Side-chain replacements in an antibody Fv against an alphaproteobacterial regulatory protein

The site on this regulatory protein from Alphaproteobacteria mixes aromatic and aliphatic side chains with charged groups and exposed backbone. A binder must cover the nonpolar surface while compensating the polar groups that it takes out of water. All structures and changes in binding described here are computed rather than measured.

Target sequence: MRMLKAGAVALIAVLPFAAHAEPYLLMAEEHGCYWCEKWNEEIAPIYPKTVEGRTAPLRRYDLHSETPDVVFERRVQYTPTFILVEDGKELGRIEGYPGEDFFWGLLTVMFQRAGIPLEEAS

Starting Fv: VH: EVQLVQSGAEVKKPGSSVKVSCKASGGSFRHSFISWVRQAPGQGLEWMGAIFPRYDLTNYAQKFQGRVTITADESTSTAYMELSSLRSEDTAVYYCARRDINFQAFQYWGQGTLVTVSS VL: NFMLTQPHSVSESPGKTVTISCTRSSGGTSSLSVQWYQQRPGSAPTTVIYEGDKRASGVPDRFSGSIDSSSNSASLTISGLKTEDEADYYCQSVDSRTMIGVFGGGTKLTVL

Predicted structure:
Amino acid sequence: MRMLKAGAVALIAVLPFAAHAEPYLLMAEEHGCYWCEKWNEEIAPIYPKTVEGRTAPLRRYDLHSETPDVVFERRVQYTPTFILVEDGKELGRIEGYPGEDFFWGLLTVMFQRAGIPLEEAS
Amino acid sequence: EVQLVQSGAEVKKPGSSVKVSCKASGGSFRHSFISWVRQAPGQGLEWMGAIFPRYDLTNYAQKFQGRVTITADESTSTAYMELSSLRSEDTAVYYCARRDINFQAFQYWGQGTLVTVSS
Amino acid sequence: NFMLTQPHSVSESPGKTVTISCTRSSGGTSSLSVQWYQQRPGSAPTTVIYEGDKRASGVPDRFSGSIDSSSNSASLTISGLKTEDEADYYCQSVDSRTMIGVFGGGTKLTVL
């Protein structure tokens, strides 16, 4: 006779907190896009080495031949366009390349408005 | 079909300021770079600065830093250039020029505004 | 920033070919691309060549542009020269780091 109080082991179902997909920076580009080429020359080589690039890794798509699985706030019309994406949704964008000196500032503002914290560099 | 229409000629005294307007019609004003380029009598074209209205970003040639202010009003599609502390060597025709963000060239030029600086 | 250097003047006879050079100083850090503008006396400049070698709308095909990356220079070539081509010609490029526009000093073309 087994009279254990089955201690109801309360299986605390550890409900997973809704995991956010890692954010990424999506670059719309096209063939013959001069300002895309300038971004690729000036920013692309250093971007993955930055806190911004580690927080939101770069992805690319061709504006005319690809349809990314992203809900945009509005149609993407300009190249380059940089879209901050999290969970398949646009959080913000930079339309056009305003030059190397201004790009980083615009990117920082976009992260701030989206509420995406930047990792500390070690 | 893009047009840039500038304000009329001005005569100014040394030490004063001038503000020239450039009204754009057609195209997307906010997705353009609006530059100001001047030409003194018998001289070449001299880039003064530009604005990117989408983000209210400005940059100025070093020669004009501290004397030039470029602004834009998206609601009227109008850019402005203000040059302060005028000197006689600022006598020139002042042009606005527009480049859409996908282009490298100034696709459209205003008609020019003569600013004469004399006593 | 960089500078763009052009010859002060060039001249040639009607029907001939002229080439106007534009050389970027060592300050440029990215690939060179150059625009060319024509300015007749008393008029605003107009675009003739953009993106190194593309003709603006309405520009005759006797106008051509080229880039020589090895010499960090651009050229405007006008063949079948006409008296109406007599004008000042400016090269221009954008510093992609700052978006500062840089003009060459201009070249006066005389058609004799």

Numbering is sequential along each chain and follows no antibody scheme. Binder residues are labelled heavy-chain or light-chain, and unlabelled residues belong to the target. Each design is built on and compared with the current lead, initially the starting Fv.

The first design carries heavy-chain Y55F in CDR-H2, where the tyrosine lies against target I94 and L106 and hydrogen-bonds to the E95 backbone. The replacement is predicted to make the Fv bind far worse. No reliable pose emerges, but since phenylalanine lacks only the hydroxyl, the bond to E95 is probably an important anchor.

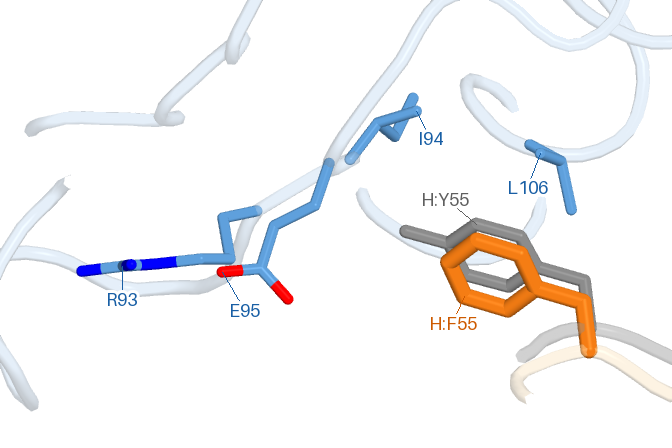
Heavy-chain Y55F overlaid on the lead's pose, with the old side chain gray, the new one orange and target R93, I94, E95 and L106 blue. Dashes in these pictures mark polar contacts in a single prediction; the text counts only contacts that most of the models share.

Light-chain S96E and M99V both alter CDR-L3. The serine touches target K38, hydrogen-bonds to E42 and shares a backbone hydrogen bond with E100, while the methionine covers W35, Y97, P98 and G99. Calculations indicate that the pair disfavors complex formation. The glutamate reaches Y34 and W35 and forms a salt bridge with K38, but sits near the acidic E42, and the valine retains only P98. Repulsion and lost packing may outweigh the gains, which include new heavy-chain contacts with P98 and T79.

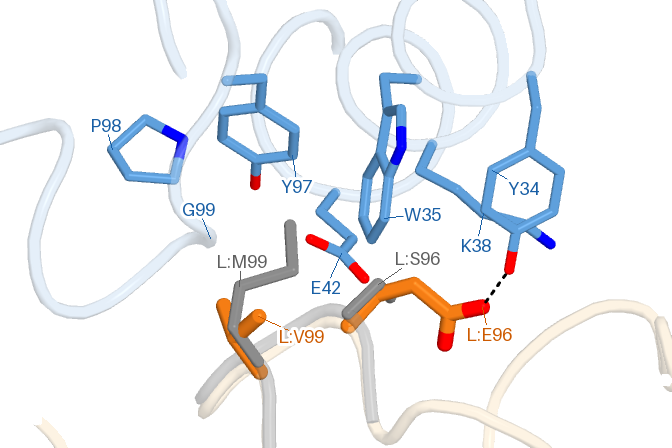
Light-chain S96E and M99V with target Y34, W35, K38, E42, Y97, P98 and G99.

Heavy-chain Y55V replaces the tyrosine beside target I94, E95 and L106, and light-chain R97F replaces a CDR-L3 arginine that forms a salt bridge with E100 and backbone bonds with E100 and D101. Put simply, this design is expected to stick far less tightly. Its placement is uncertain, and loss of the tyrosine alone could explain the decline.

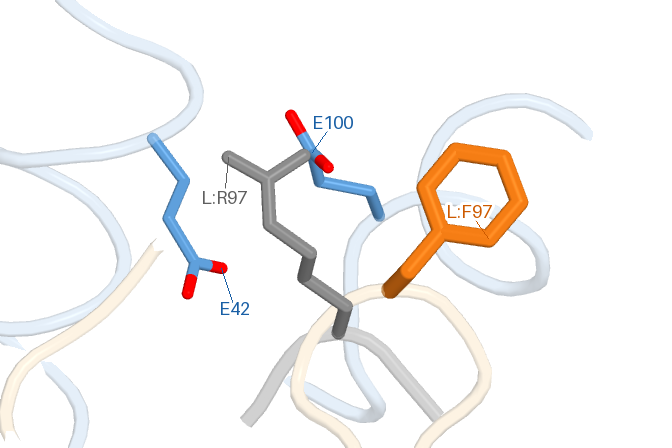
Light-chain R97F with target E42 and E100.

Light-chain S33N enlarges a CDR-L1 serine that rests on target Y34. By prediction, it probably makes little difference to binding, and the current lead stands. The pose shifts, leaving the asparagine grazing E100 and D101 and bringing light-chain R97 against target W104, so one contact may compensate for another.

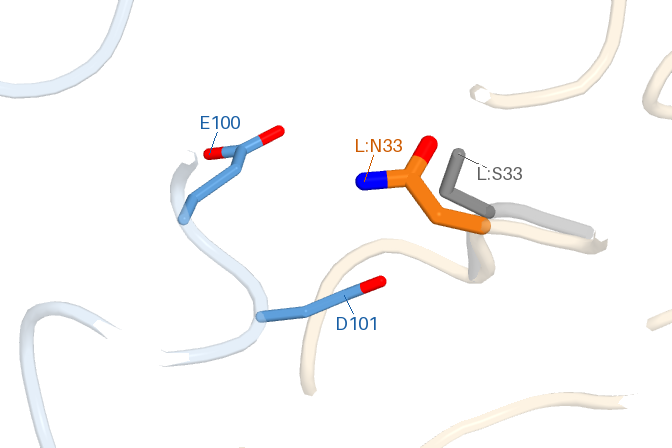
Light-chain S33N near target E100 and D101, with the lead overlaid on the new pose.

Light-chain S96K puts lysine in place of the serine that contacts target K38, E42 and E100. Once it is introduced, the modelled interaction weakens greatly, and no dependable pose is found. A long cation beside K38 probably cannot substitute for a compact hydroxyl bonded to E42.

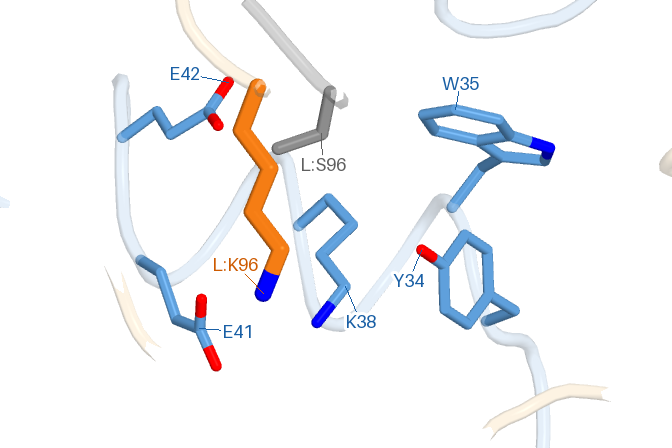
Light-chain S96K with target Y34, W35, K38, E41 and E42.

Heavy-chain F52L and N59D change a CDR-H2 phenylalanine lying on target P98 and a nearby asparagine that only brushes F102. Together they are predicted to make the Fv bind better, and this design becomes the current lead. The leucine scarcely reaches P98, but the aspartate settles against F102, heavy-chain F33 and L57 now meet target P98, and heavy-chain I101 meets target G96. Closer seating of the surrounding loops may explain the gain, which cannot be assigned to either replacement alone.

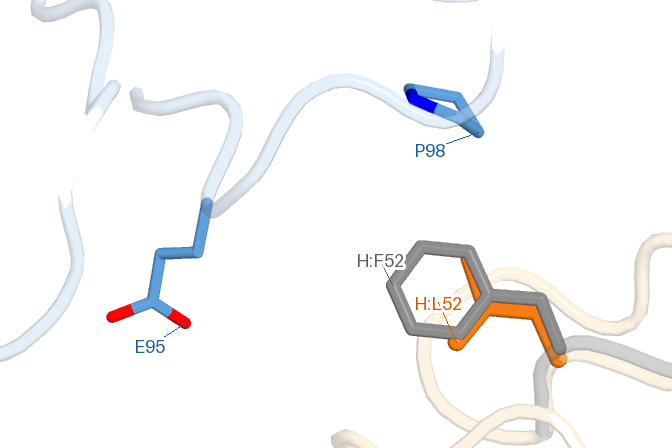
Heavy-chain F52L with target E95 and P98.

Heavy-chain F103K alters a CDR-H3 residue whose backbone hydrogen-bonds to target W35, and light-chain M99A shortens a methionine that now rests on F102. The pair is calculated to be roughly neutral toward complex formation and is not kept. The lysine preserves the backbone bond, whereas the alanine leaves F102 and only skims P98. The lost packing is either cheap or offset by the lysine.

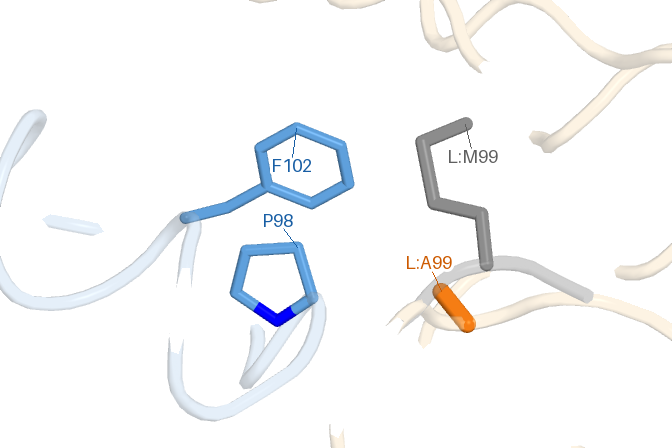
Light-chain M99A with target P98 and F102.

Heavy-chain L57F enlarges a CDR-H2 leucine nestled among target P98, F102 and L106, while light-chain S96G removes the side chain bonded to E42. In short, the Fv is expected to hold the target far less tightly. Without a trustworthy pose, crowding by the ring and loss of the hydroxyl are both plausible causes.

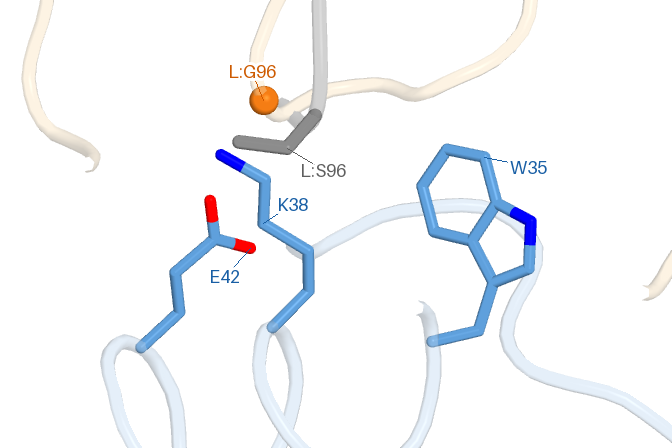
Light-chain S96G with target W35, K38 and E42.

Heavy-chain R99W in CDR-H3 and light-chain V94F in CDR-L3 replace an arginine at the margin of target W35 and a valine packed against it. The prediction is that they severely impair binding. The Fv adopts a different pose, with both new rings on F102, suggesting that the space around W35 cannot accept their combined bulk.

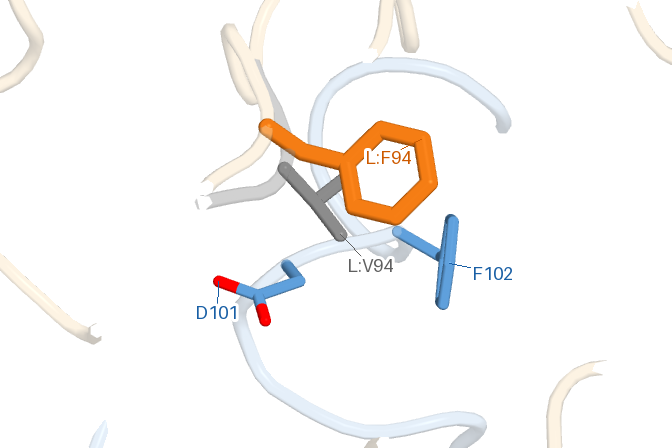
Light-chain V94F near target D101 and F102, with the lead overlaid on the new pose.

Heavy-chain L57V shortens the leucine on target P98, F102 and L106, and light-chain S96N replaces the serine beside K38, E42 and E100. With both introduced, the computed interaction weakens sharply. The complex cannot be modelled with confidence, but valine may fall short of the nonpolar patch, and the amide may fit poorly where the hydroxyl sat.

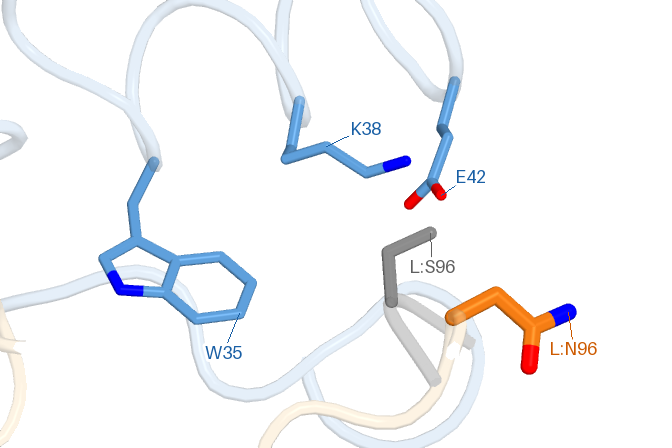
Light-chain S96N with target W35, K38 and E42.

Light-chain S31I and S96R replace two serines, the first in CDR-L1 and hydrogen-bonded to target K38 and E41, the second bonded to E42. This design is predicted to bind far worse, and its pose is unresolved. Removing both hydroxyls and adding positive charge near K38 probably disrupts the polar network along this target helix.

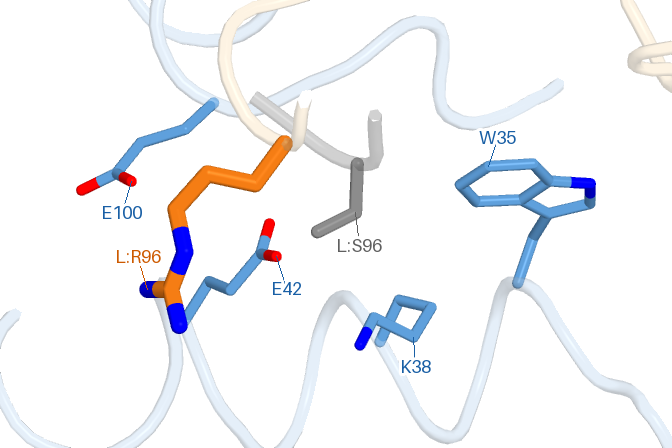
Light-chain S96R with target W35, K38, E42 and E100.

Heavy-chain F103K is made alone, at the position whose backbone bonds to target W35. Calculations indicate that it favors complex formation, and the design becomes the current lead. The backbone bond persists, and light-chain S30 regains a hydrogen bond to target K38 seen in the starting Fv. No new contact of the lysine itself explains the gain. The earlier neutral pairing suggests that light-chain M99A cancels this benefit.

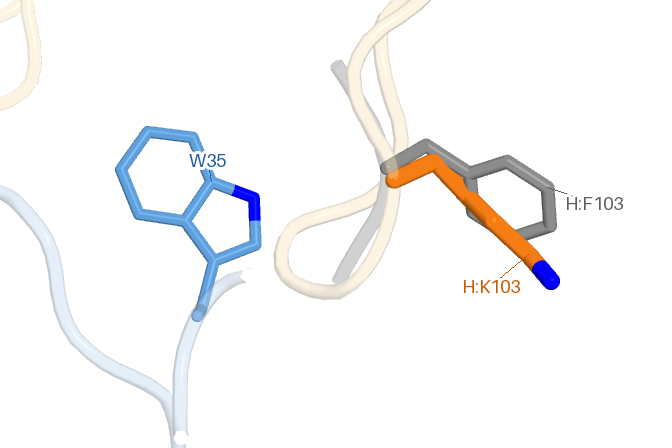
Heavy-chain F103K with target W35.

Heavy-chain S28I in CDR-H1 and N102T in CDR-H3 replace a serine that grazes target Y78 and an asparagine that lies against it. Put simply, the Fv is expected to stick much less tightly. No convincing pose results. The β-branched side chains may disturb the loops around Y78, although the contacts do not establish a cause.

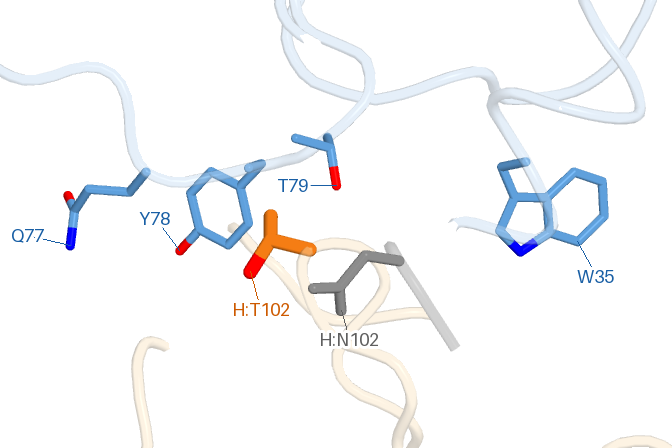
Heavy-chain N102T overlaid on the lead's pose, with target W35, Q77, Y78 and T79.

Heavy-chain Y55I and T58M change the tyrosine contacting target I94, E95 and L106 and a CDR-H2 threonine at the edge of F102. They probably impair binding greatly, according to the prediction, which gives no secure placement. Isoleucine, like phenylalanine and valine, has no hydroxyl to offer the E95 backbone, and this may be reason enough.

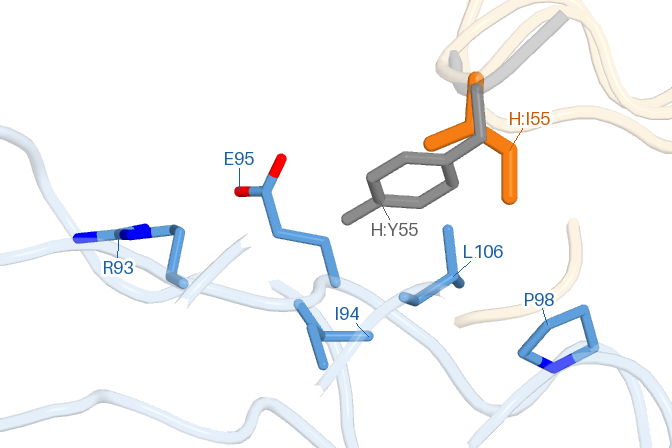
Heavy-chain Y55I overlaid on the lead's pose, with target R93, I94, E95, P98 and L106.

Heavy-chain Y55V and I101A remove the same tyrosine and trim a CDR-H3 isoleucine that covers target Y78 and G96. Once both are present, the modelled interaction becomes far weaker. The geometry is uncertain, but the result fits a need for the tyrosine and leaves the alanine's own effect unknown.

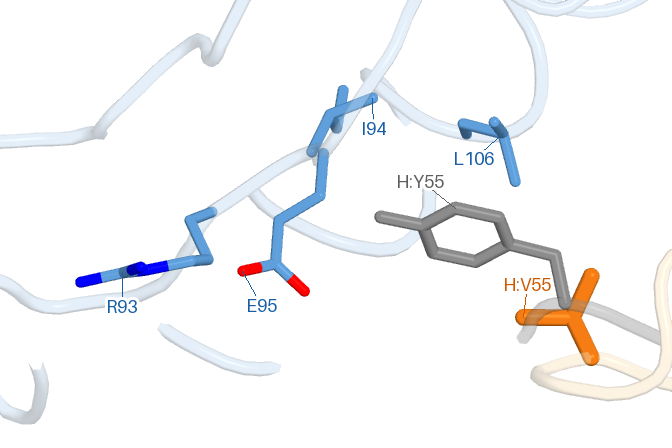
Heavy-chain Y55V overlaid on the lead's pose, with target R93, I94, E95 and L106.

Heavy-chain R54L replaces a CDR-H2 arginine that forms a salt bridge with target E95 and lies near R74, while light-chain V94I extends the valine on W35. The pair is predicted to make the Fv bind better, and the design becomes the current lead. The leucine makes only glancing contact with E95, and the isoleucine stays on W35. Relief of repulsion from R74, a fuller fit against W35, or both may outweigh the lost salt bridge.

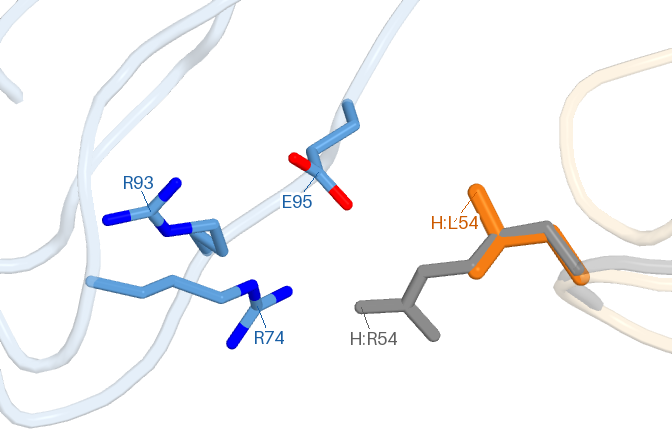
Heavy-chain R54L with target R74, R93 and E95.

Heavy-chain R99W and light-chain S31F put aromatic rings in place of the arginine bordering target W35 and the serine bonded to K38 and E41. Calculations indicate that they strongly disfavor complex formation, leaving no well-defined pose. Crowding near W35 and loss of the serine's side-chain hydrogen bonds could each contribute.

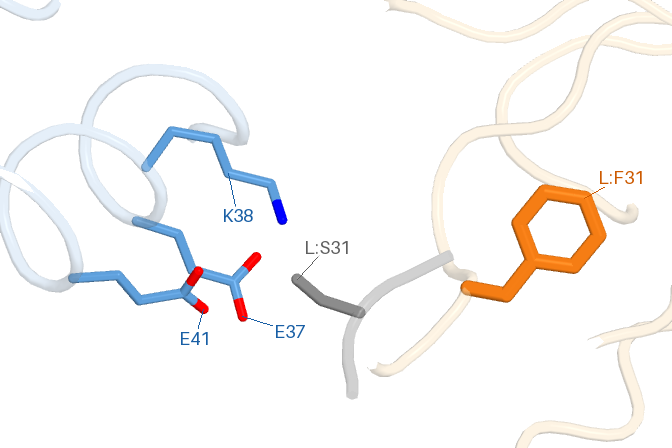
Light-chain S31F overlaid on the lead's pose, with target E37, K38 and E41.

The best design overall carries heavy-chain F52L, R54L, N59D and F103K with light-chain V94I. Its interface is confidently modelled, and it is predicted to bind far better than the starting Fv.

Final Fv: VH: EVQLVQSGAEVKKPGSSVKVSCKASGGSFRHSFISWVRQAPGQGLEWMGAILPLYDLTDYAQKFQGRVTITADESTSTAYMELSSLRSEDTAVYYCARRDINKQAFQYWGQGTLVTVSS VL: NFMLTQPHSVSESPGKTVTISCTRSSGGTSSLSVQWYQQRPGSAPTTVIYEGDKRASGVPDRFSGSIDSSSNSASLTISGLKTEDEADYYCQSIDSRTMIGVFGGGTKLTVL

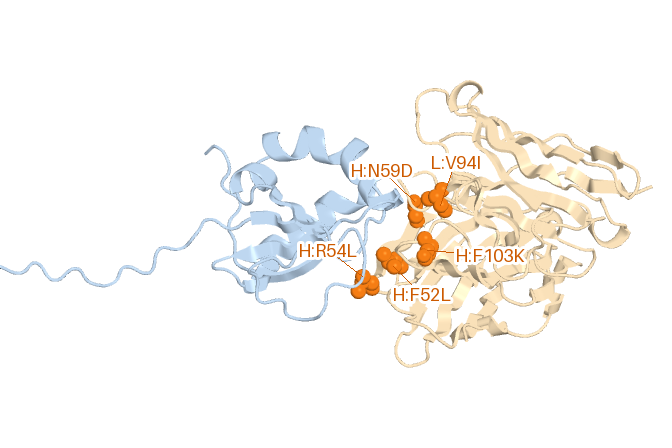
The whole final complex, with the target pale blue, the binder pale orange and side chains that differ from the start as orange spheres.

For this target, the predictions most clearly favor tyrosine at heavy-chain 55, which reaches the target E95 backbone, and serine at light-chain 96, which fits beside target K38 and bonds to E42. Every design replacing either fares worse, including single replacements. The favored interface also uses light-chain S31 to bond to target K38 and E41, light-chain R97 to pair with target E100 and D101, and the backbone of heavy-chain K103 to hold target W35. At that last position, lysine is preferred to phenylalanine.

On the nonpolar surface, the predictions favor medium-sized aliphatic side chains: heavy-chain L57 on target P98, F102 and L106, heavy-chain I101 on target Y78 and G96, light-chain I94 on target W35, and light-chain M99 on target F102. They also favor leucines at heavy-chain 52 and 54 and aspartate at heavy-chain 59, although all these preferences rest on paired replacements. They argue against removing the anchoring hydroxyls, placing long charged side chains beside target K38 and E42, and crowding target W35 with added aromatic rings.